# Side-chain changes in a nanobody against a Victivallis tail assembly chaperone

Target, a tail assembly chaperone from Victivallis (possibly one domain): MAEKNIILSIGGTDFNFAVDTASYNKYVNEIKPDDKVSPSIRFARRSLTDEKQRAALDDLCDQGLAVDVAGALVEAFRPAVEIEVKNLPSGSKH

Starting nanobody: QVQLQESGGGLVQPGGSLRLSCAASGRISSRNPRSWFRQAPGKEREFVAVAYWSGIPNFYADSVQGRFTVSRDDAKNTVYLQMNSLKPEDTAVYYCAILARESSTRYKLYWGQGTQVTVSA

The two are predicted to dock like this:
């Protein structure tokens, strides 16, 4: 399983995360136009690798940073495996 | 290295409007959310709004919903906060925040220096 270790430096603290394809896919499948905060919190919490940091992470989420944290994890993680993807090019009518 | 600079704050009467800007220097991914926070004297910093990338609606704190609008101009590397129907309780220093890439495995939360908004008669 491809796994990526990511460090988020927030307020002088280095938070340690690990994201794999399954966890990333779960987040992408859960996020919706009207449900973004809860999936972001769940993604951040399951990705945290240092249990001692859980209370501090929960505090960041309570401050309103859950989406920012999840967004950074998404941006840092990219599919490491070649995946067949349906290609819908702009203006596809041919 | 990312630097963020807010501008557009000032003194305004209740019911007035202001538009805040946050200009970023450095390269910031279009997929990074851009956030606004505020801190009133003697209070903890609180979330105001976040601008997502394309196709996802922005999100607002309940206290500002319907009055504030966040937007972004990726070509100018700038995020905006349009504040309408301002109330005395909106008085605070407003900060923008972005969790941006430093290296392949490290991201850092950057804050602007803040811009003061004062709503009083």
């Amino acid at each position: 399983m491809a796994e990526k270790n990511i460090i988020l430096s927030i307020g002088g603290t280095d938070f340690n995360f690990a994201v794999d394809t399954a966890s990333y896919n779960k987040y992408v499948n859960e996020i919706k136009p009207d449900d973004k905060v809860s999936p972001s919190i769940r993604f951040a919490r399951r990705s945290l690798t240092d249990e001692k940091q859980r209370a501090a992470l929960d505090d960041l989420c309570d401050q309103g940073l859950a989406v920012d944290v999840a967004g950074a994890l998404v941006e840092a993680f990219r599919p490491a495996v070649e995946i067949e993807v349906k290609n819908l090019p702009s203006g596809s009518k041919h | 290295q990312v630097q963020l600079q807010e501008s557009g704050g000032g003194l305004v009467q209740p019911g007035g409007s202001l538009r805040l800007s946050c200009a970023a220097s450095g390269r910031i991914s279009s997929r990074n959310p851009r956030s606004w926070f505020r801190q009133a004297p003697g209070k903890e910093r609180e979330f105001v709004a976040v601008a997502y990338w394309s196709g996802i609606p922005n999100f607002y704190a309940d206290s500002v919903q319907g009055r504030f609008t966040v937007s972004r101009d990726d070509a100018k590397n700038t995020v905006y906060l349009q504040m309408n129907s301002l109330k005395p309780e909106d008085t605070a220093v407003y900060y923008c925040a972005i969790l941006a890439r430093e290296s392949s495995t490290r991201y850092k939360l950057y804050w602007g220096q803040g811009t003061q908004v004062t709503v009083s008669a």

The site comprised a target strand around Ile7 to Ile10, a helix running through Leu65, Asp68, Ala72 and Glu75, and a patch near Lys36. The nanobody's CDR3 paired with the strand, while CDR1, CDR2 and the framework met the helix and patch.

All structures and outcomes here are model predictions, untested by experiment. Numbering is sequential along each chain. Each round changed the best nanobody so far, called the baseline.

## Round 1

Proline 33 was changed to histidine, arginine 106 to serine and lysine 108 to serine. Pro33 had touched target Val67 and Gly71, Arg106 had touched Ile7 and salt-bridged Asp14, and Lys108 had rested on Ser9. Predicted affinity was far lower. No reliable pose emerged; losing the salt bridge may have contributed.

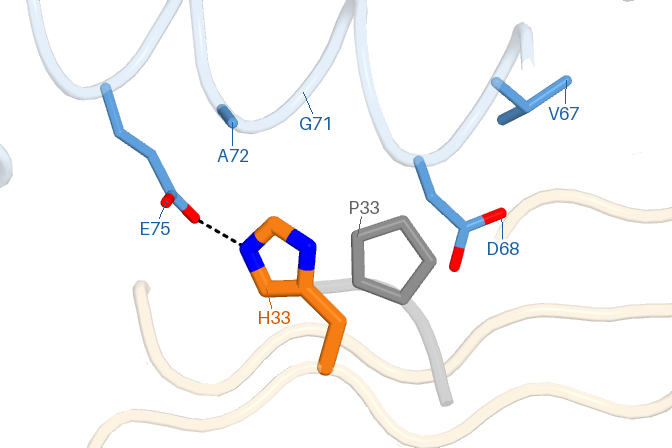
Proline 33 to histidine near target Val67, Asp68 and Gly71, with the old side chain gray, the new one orange and target residues blue. These views use one predicted model apiece and draw its polar contacts as dashes; the description keeps to bonds found in a majority of the models.

## Round 2

Proline 57, against target Pro33, became methionine, and tyrosine 107 became tryptophan. Tyr107 had paired with the target strand, touched Leu8 and Ala72, and hydrogen-bonded to Glu75 and the Ala76 backbone. The variant scored below the baseline. Met57 reached target Ile31 and Lys36. Trp107 kept most contacts but lost the Ala76 hydrogen bond, possibly for lack of a hydroxyl.

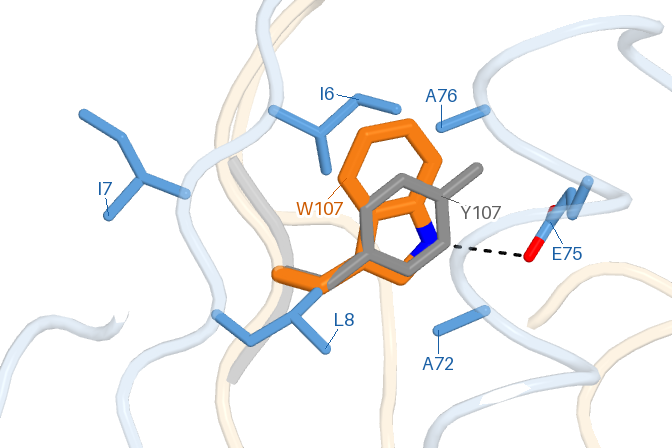
Tyrosine 107 to tryptophan among target Ile6, Leu8, Ala72 and Glu75.

## Round 3

Tyrosine 52, touching target Lys36 and Val67, became phenylalanine, and serine 104, whose backbone bonded to target Lys4, became glycine. Predicted affinity increased, and both changes were kept. Phe52 retained Val67 and Gly104 made no lasting contact, while nanobody Arg31 gained target Glu75 and Thr105 bonded to the Asn5 backbone. The loops may have settled better, though neither change was isolated.

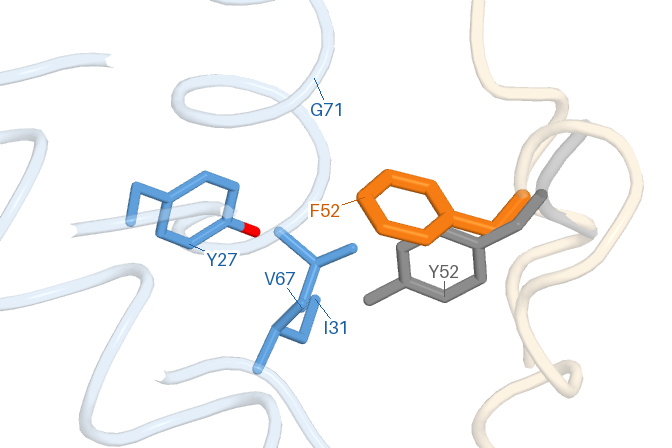
Tyrosine 52 to phenylalanine near target Ile31, Val67 and Gly71, with the old binder laid onto the new pose.

## Round 4

Proline 33, on target Gly71, became histidine, and leucine 109, on target Ile10 and Leu65, became alanine. The pair was predicted to be very harmful. The pose shifted, His33 bonded to the target Asp68 backbone, and nanobody Ser29 and Arg31 lost contacts with Glu75. Ala109 no longer reached Leu65, probably weakening the hydrophobic packing.

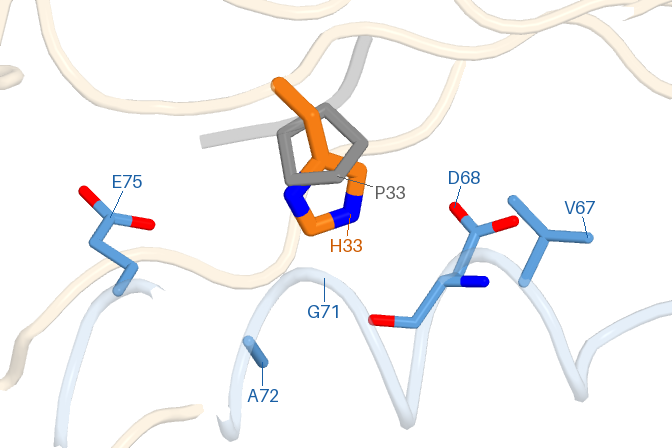
Proline 33 to histidine beside target Asp68, Gly71 and Ala72.

## Round 5

Serine 29, which touched and hydrogen-bonded to target Glu75, was changed to asparagine. Predicted affinity decreased. Asn29 kept the hydrogen bond but not the packing, and nanobody Arg31 lost its bond to the target Arg78 backbone. The larger amide may have fitted this stretch of CDR1 less well.

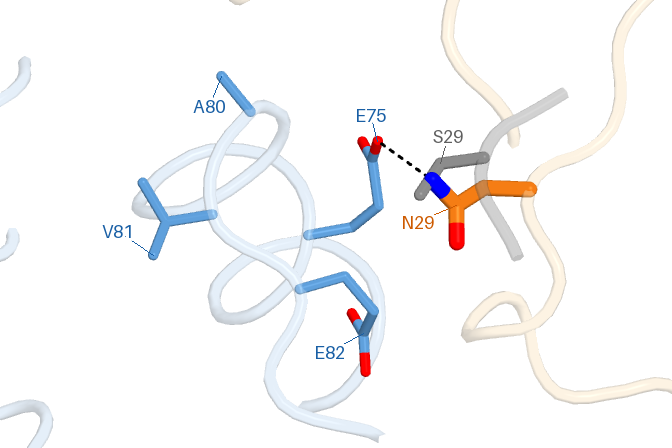
Serine 29 to asparagine near target Glu75, Ala80 and Val81.

## Round 6

Serine 30, grazing target Ala80 and Val81, became tryptophan. Arginine 31, which touched target Glu75 and Ala80 and bonded to the Arg78 backbone, became aspartate. This design scored below the baseline. The pose moved, Trp30 found no steady partner, and Asp31 sat close to Glu75, where like charges probably repelled.

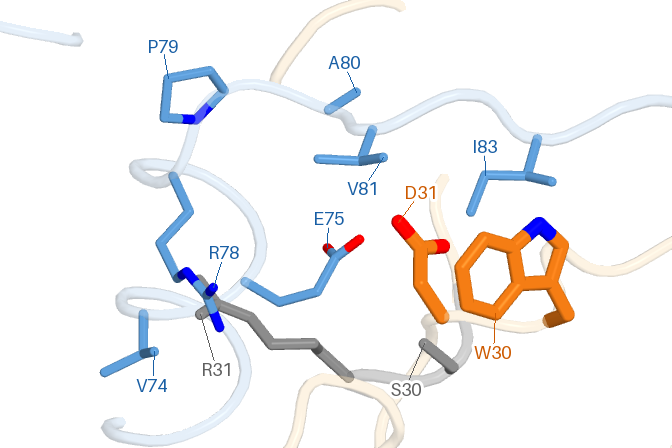
Arginine 31 to aspartate and serine 30 to tryptophan near target Glu75, Arg78 and Ala80.

## Round 7

Tyrosine 107, spanning target Leu8, Ala72, Glu75 and Ala76, became leucine, and lysine 108, on target Ser9, became asparagine. Predicted affinity fell sharply. Strand pairing survived and Asn108 added a hydrogen bond to Ser9, but Leu107 lost Glu75. A smaller, nonpolar side chain may have bridged strand and helix less well.

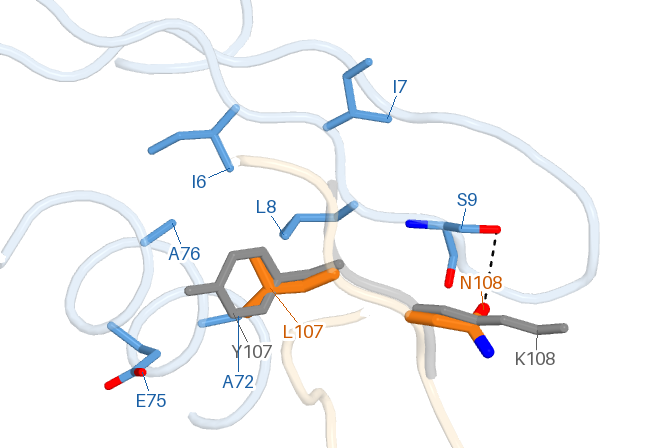
Tyrosine 107 to leucine and lysine 108 to asparagine near target Leu8, Ser9 and Glu75.

## Round 8

Glycine 26 was changed to lysine, asparagine 32 to aspartate and leucine 109 to glycine. Gly26 had paired with the target Val85 backbone, Asn32 had brushed Glu75, and Leu109 had touched Ile10 and Leu65. The changes were predicted to destabilize the complex severely. No dependable pose resulted. Glycine at 109 offers no side chain for packing, one plausible cause.

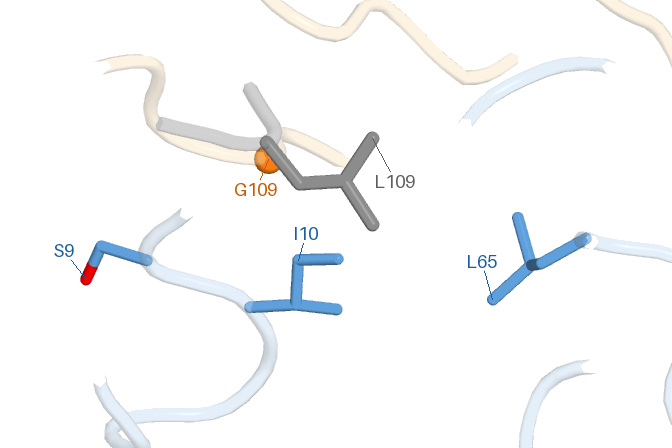
Leucine 109 to glycine beside target Ser9, Ile10 and Leu65.

## Round 9

Proline 57, lying against target Pro33 and Lys36, became alanine. This change was predicted to be helpful and entered the baseline. Ala57 still touched target Pro33, and its backbone now hydrogen-bonded to Lys36. Removing the proline ring probably freed the backbone to make that bond.

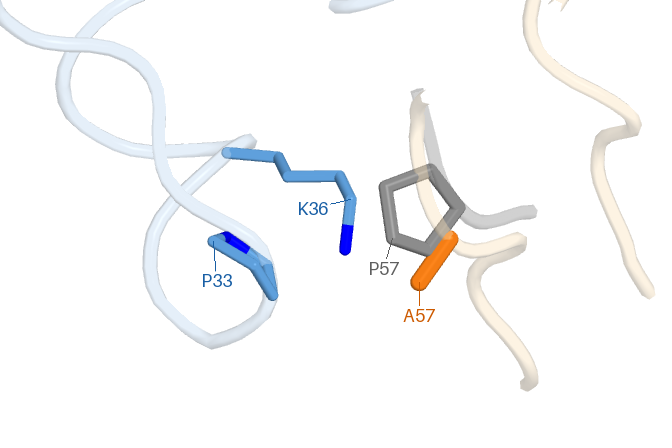
Proline 57 to alanine next to target Pro33 and Lys36.

## Round 10

Proline 33 became serine, tyrosine 107 leucine and leucine 109 glutamine. They had touched target Val67 and Gly71, Leu8 and Glu75, and Ile10 and Leu65, respectively. The variant scored far below the baseline. Ser33 only grazed Asp68, Leu107 lacked the tyrosine's side-chain hydrogen bonds, and Gln109 lost Leu65. Nanobody Ala23, Gly26 and Arg27 also lost contacts with the target's C-terminal segment. Thinner packing on the helix was a likely contributor.

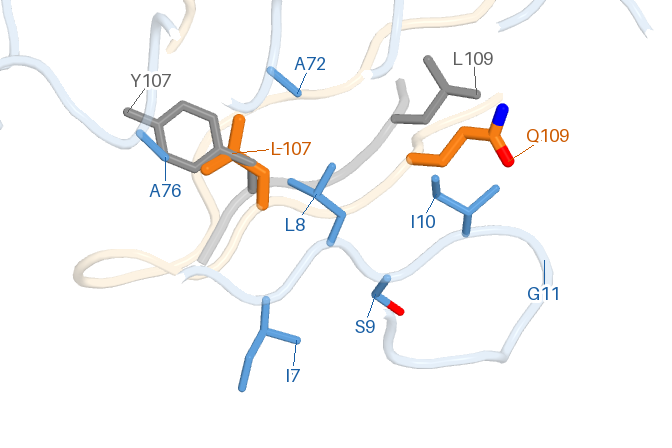
Tyrosine 107 to leucine and leucine 109 to glutamine near target Leu8, Ile10 and Ala72.

## Round 11

Serine 30, backbone-paired with target Val81, became proline, and leucine 109, on target Ile10 and Leu65, became isoleucine. Predicted affinity was much lower. Ile109 kept the same partners, but Pro30 merely brushed Ala80, and contacts with the C-terminal segment were lost. Proline has no backbone NH and may have disrupted the pairing, although isoleucine's branched shape could also have mattered.

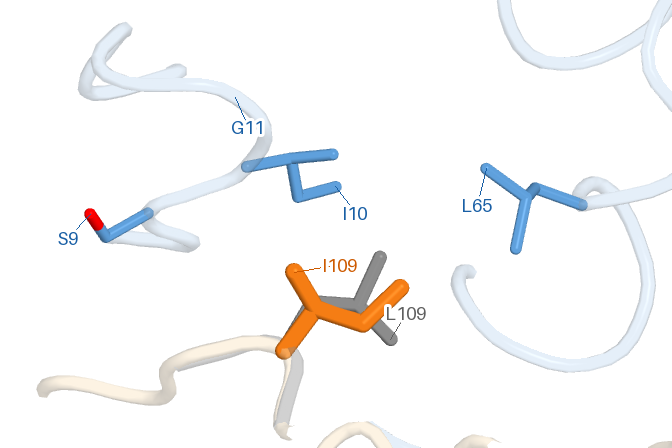
Leucine 109 to isoleucine beside target Ile10 and Leu65.

## Round 12

Proline 33, on target Val67 and Gly71, became isoleucine, and arginine 34, with no steady target contact, became methionine. Together they were predicted to be harmful. In a shifted pose, Ile33 touched Gly71 and Ala72, Met34 stayed uninvolved, and CDR2 gained helix contacts while contacts with the C-terminal segment disappeared. These exchanges did not clearly explain the result.

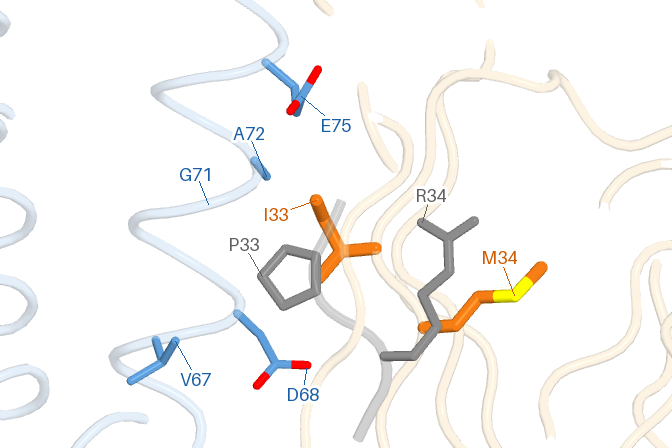
Proline 33 to isoleucine near target Val67, Gly71 and Ala72.

## Round 13

Glycine 26 was changed to aspartate, serine 35 to valine and phenylalanine 52 to leucine. Gly26 had paired with target Val85, Ser35 had hydrogen-bonded to Asp68, and Phe52 had touched Ile31, Lys36 and Val67. Predicted affinity dropped steeply. No trustworthy pose was found. Valine cannot replace the serine's bond to Asp68, but any of the changes could have been responsible.

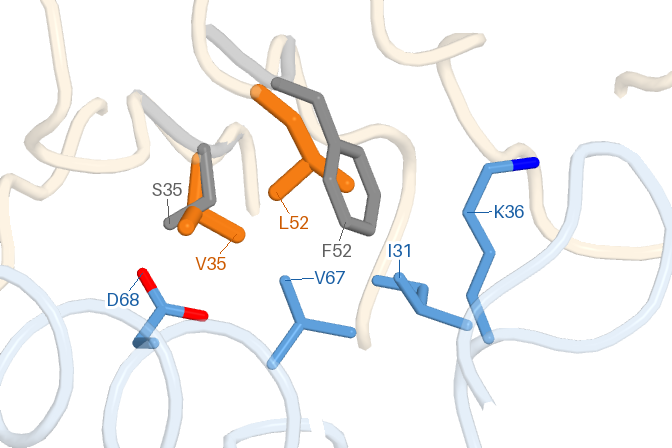
Phenylalanine 52 to leucine and serine 35 to valine near target Lys36, Val67 and Asp68, with the variant laid onto the earlier design's pose.

## Round 14

Leucine 99, nestled among target Leu8, Ile10, Asp68, Val69 and Ala72, became threonine. Arginine 106, touching target Ile7 and salt-bridged to Asp14, became lysine. The result scored well below the baseline. Lys106 preserved both interactions, whereas Thr99 kept only Asp68 and Ala72, suggesting that hydrophobic bulk was missed. Contacts with the C-terminal segment were also lost.

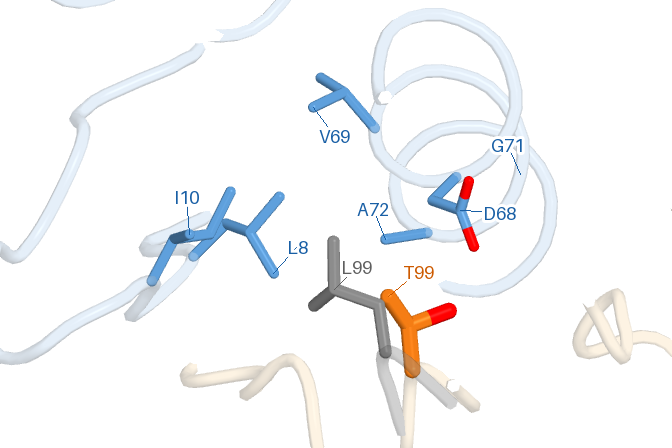
Leucine 99 to threonine among target Leu8, Ile10, Val69 and Ala72.

## Round 15

Isoleucine 28, backbone-paired with target Ile83, became threonine, and tyrosine 107, hydrogen-bonded to target Glu75 and Ala76, became leucine. Predicted affinity was lower. Thr28 lost its pairing, and neighboring contacts with the C-terminal segment went too. Leu107 retained the packing without the side-chain hydrogen bonds. Either loss may have counted.

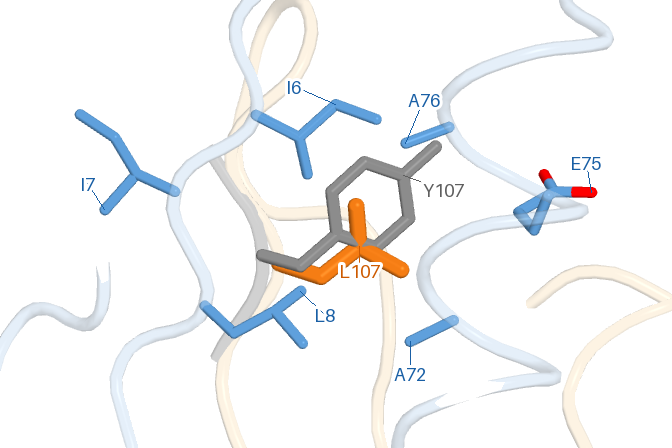
Tyrosine 107 to leucine among target Leu8, Ala72, Glu75 and Ala76.

## Round 16

Asparagine 32 became aspartate, proline 33 isoleucine and alanine 57 phenylalanine. Asn32 had grazed target Gly71 and Glu75, Pro33 had touched Val67 and Gly71, and Ala57 had met target Pro33 and Lys36. The combination was predicted to stabilize the complex and was carried forward.

The pose shifted, and neither Asp32 nor Phe57 held a steady contact. Ile33 lay across target Asp68, Gly71, Ala72 and Glu75, and nanobody Arg31 gained bonds to the Glu75 and Pro79 backbones. Better helix coverage apparently outweighed lost contacts with the C-terminal segment. Isoleucine 33 had also appeared in round 12, so any benefit seemed to depend on the accompanying changes.

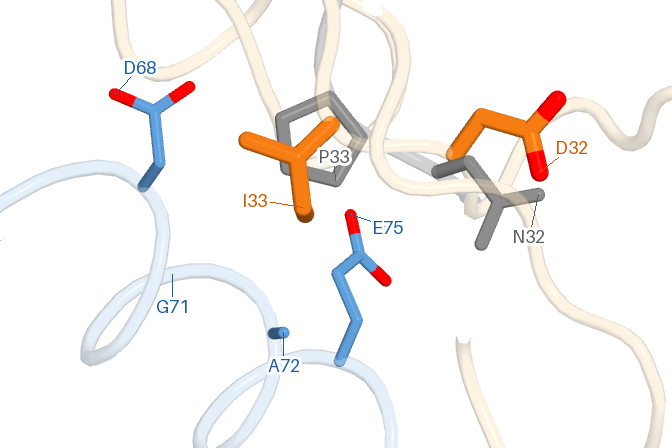
Proline 33 to isoleucine and asparagine 32 to aspartate near target Asp68, Gly71, Ala72 and Glu75, with the old binder laid onto the new pose.

## Round 17

Tyrosine 107, paired with the target strand and touching Leu8, Ala72, Glu75 and Ala76, was changed to asparagine. Predicted affinity decreased greatly. No reliable pose remained, probably because a short polar side chain could not fill the largely nonpolar space between strand and helix.

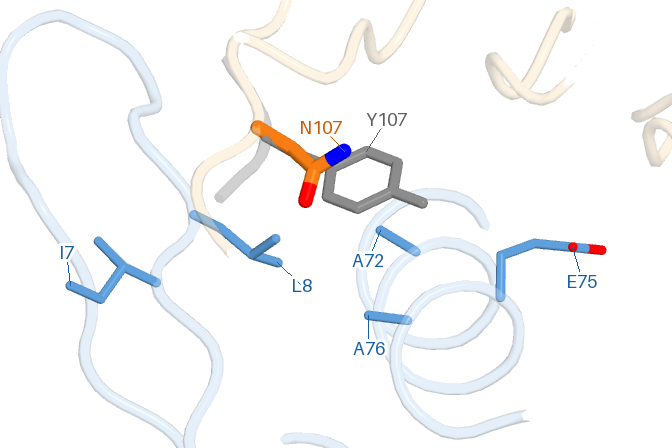
Tyrosine 107 to asparagine near target Leu8, Ala72 and Ala76.

## The resulting design

The round 16 design was the best overall, with a confidently modelled interface and far higher predicted affinity than the start. It carried Asp32, Ile33, Phe52, Phe57 and Gly104.

Final nanobody: QVQLQESGGGLVQPGGSLRLSCAASGRISSRDIRSWFRQAPGKEREFVAVAFWSGIFNFYADSVQGRFTVSRDDAKNTVYLQMNSLKPEDTAVYYCAILARESGTRYKLYWGQGTQVTVSA

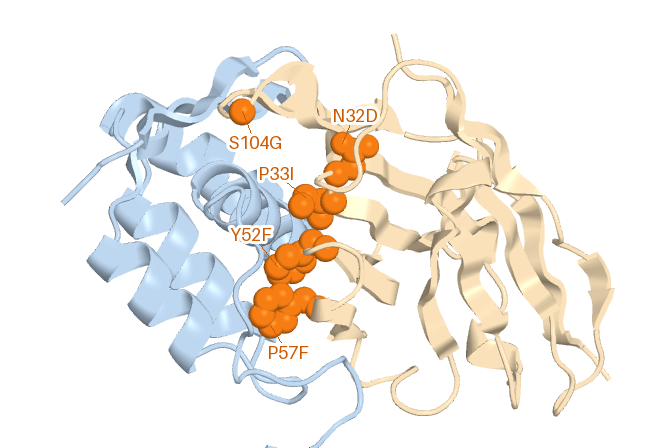
The whole final complex, with the target pale blue, the binder pale orange and side chains that differ from the start as orange spheres.

## What the target wants

The predictions favor a CDR3 that pairs with target Ile7 and Ser9 through the backbone of positions 105, 107 and 109, and fills the space between strand and helix with Leu99, Tyr107 and Leu109. Tyrosine 107 had the most direct support, since replacing it alone with asparagine was predicted to be very harmful. A positive side chain at 106 complements target Asp14.

Along the helix, the models favor Arg31 near target Glu75, a nonpolar residue at 33 over Gly71, Ser35 bonded to Asp68, and Phe52 against the helix surface. Framework Phe37 and Phe47 covered target Gly64, while Phe59, Tyr60 and Asp62 engaged Lys36. Contacts with the far C-terminal segment appeared dispensable.

The predictions argue against small or polar residues at 99, 107 and 109, a negative charge at 31, histidine at 33, asparagine at 29, and proline at 30 or 57. Most of these were tested alongside other changes, so their individual effects remain inferred.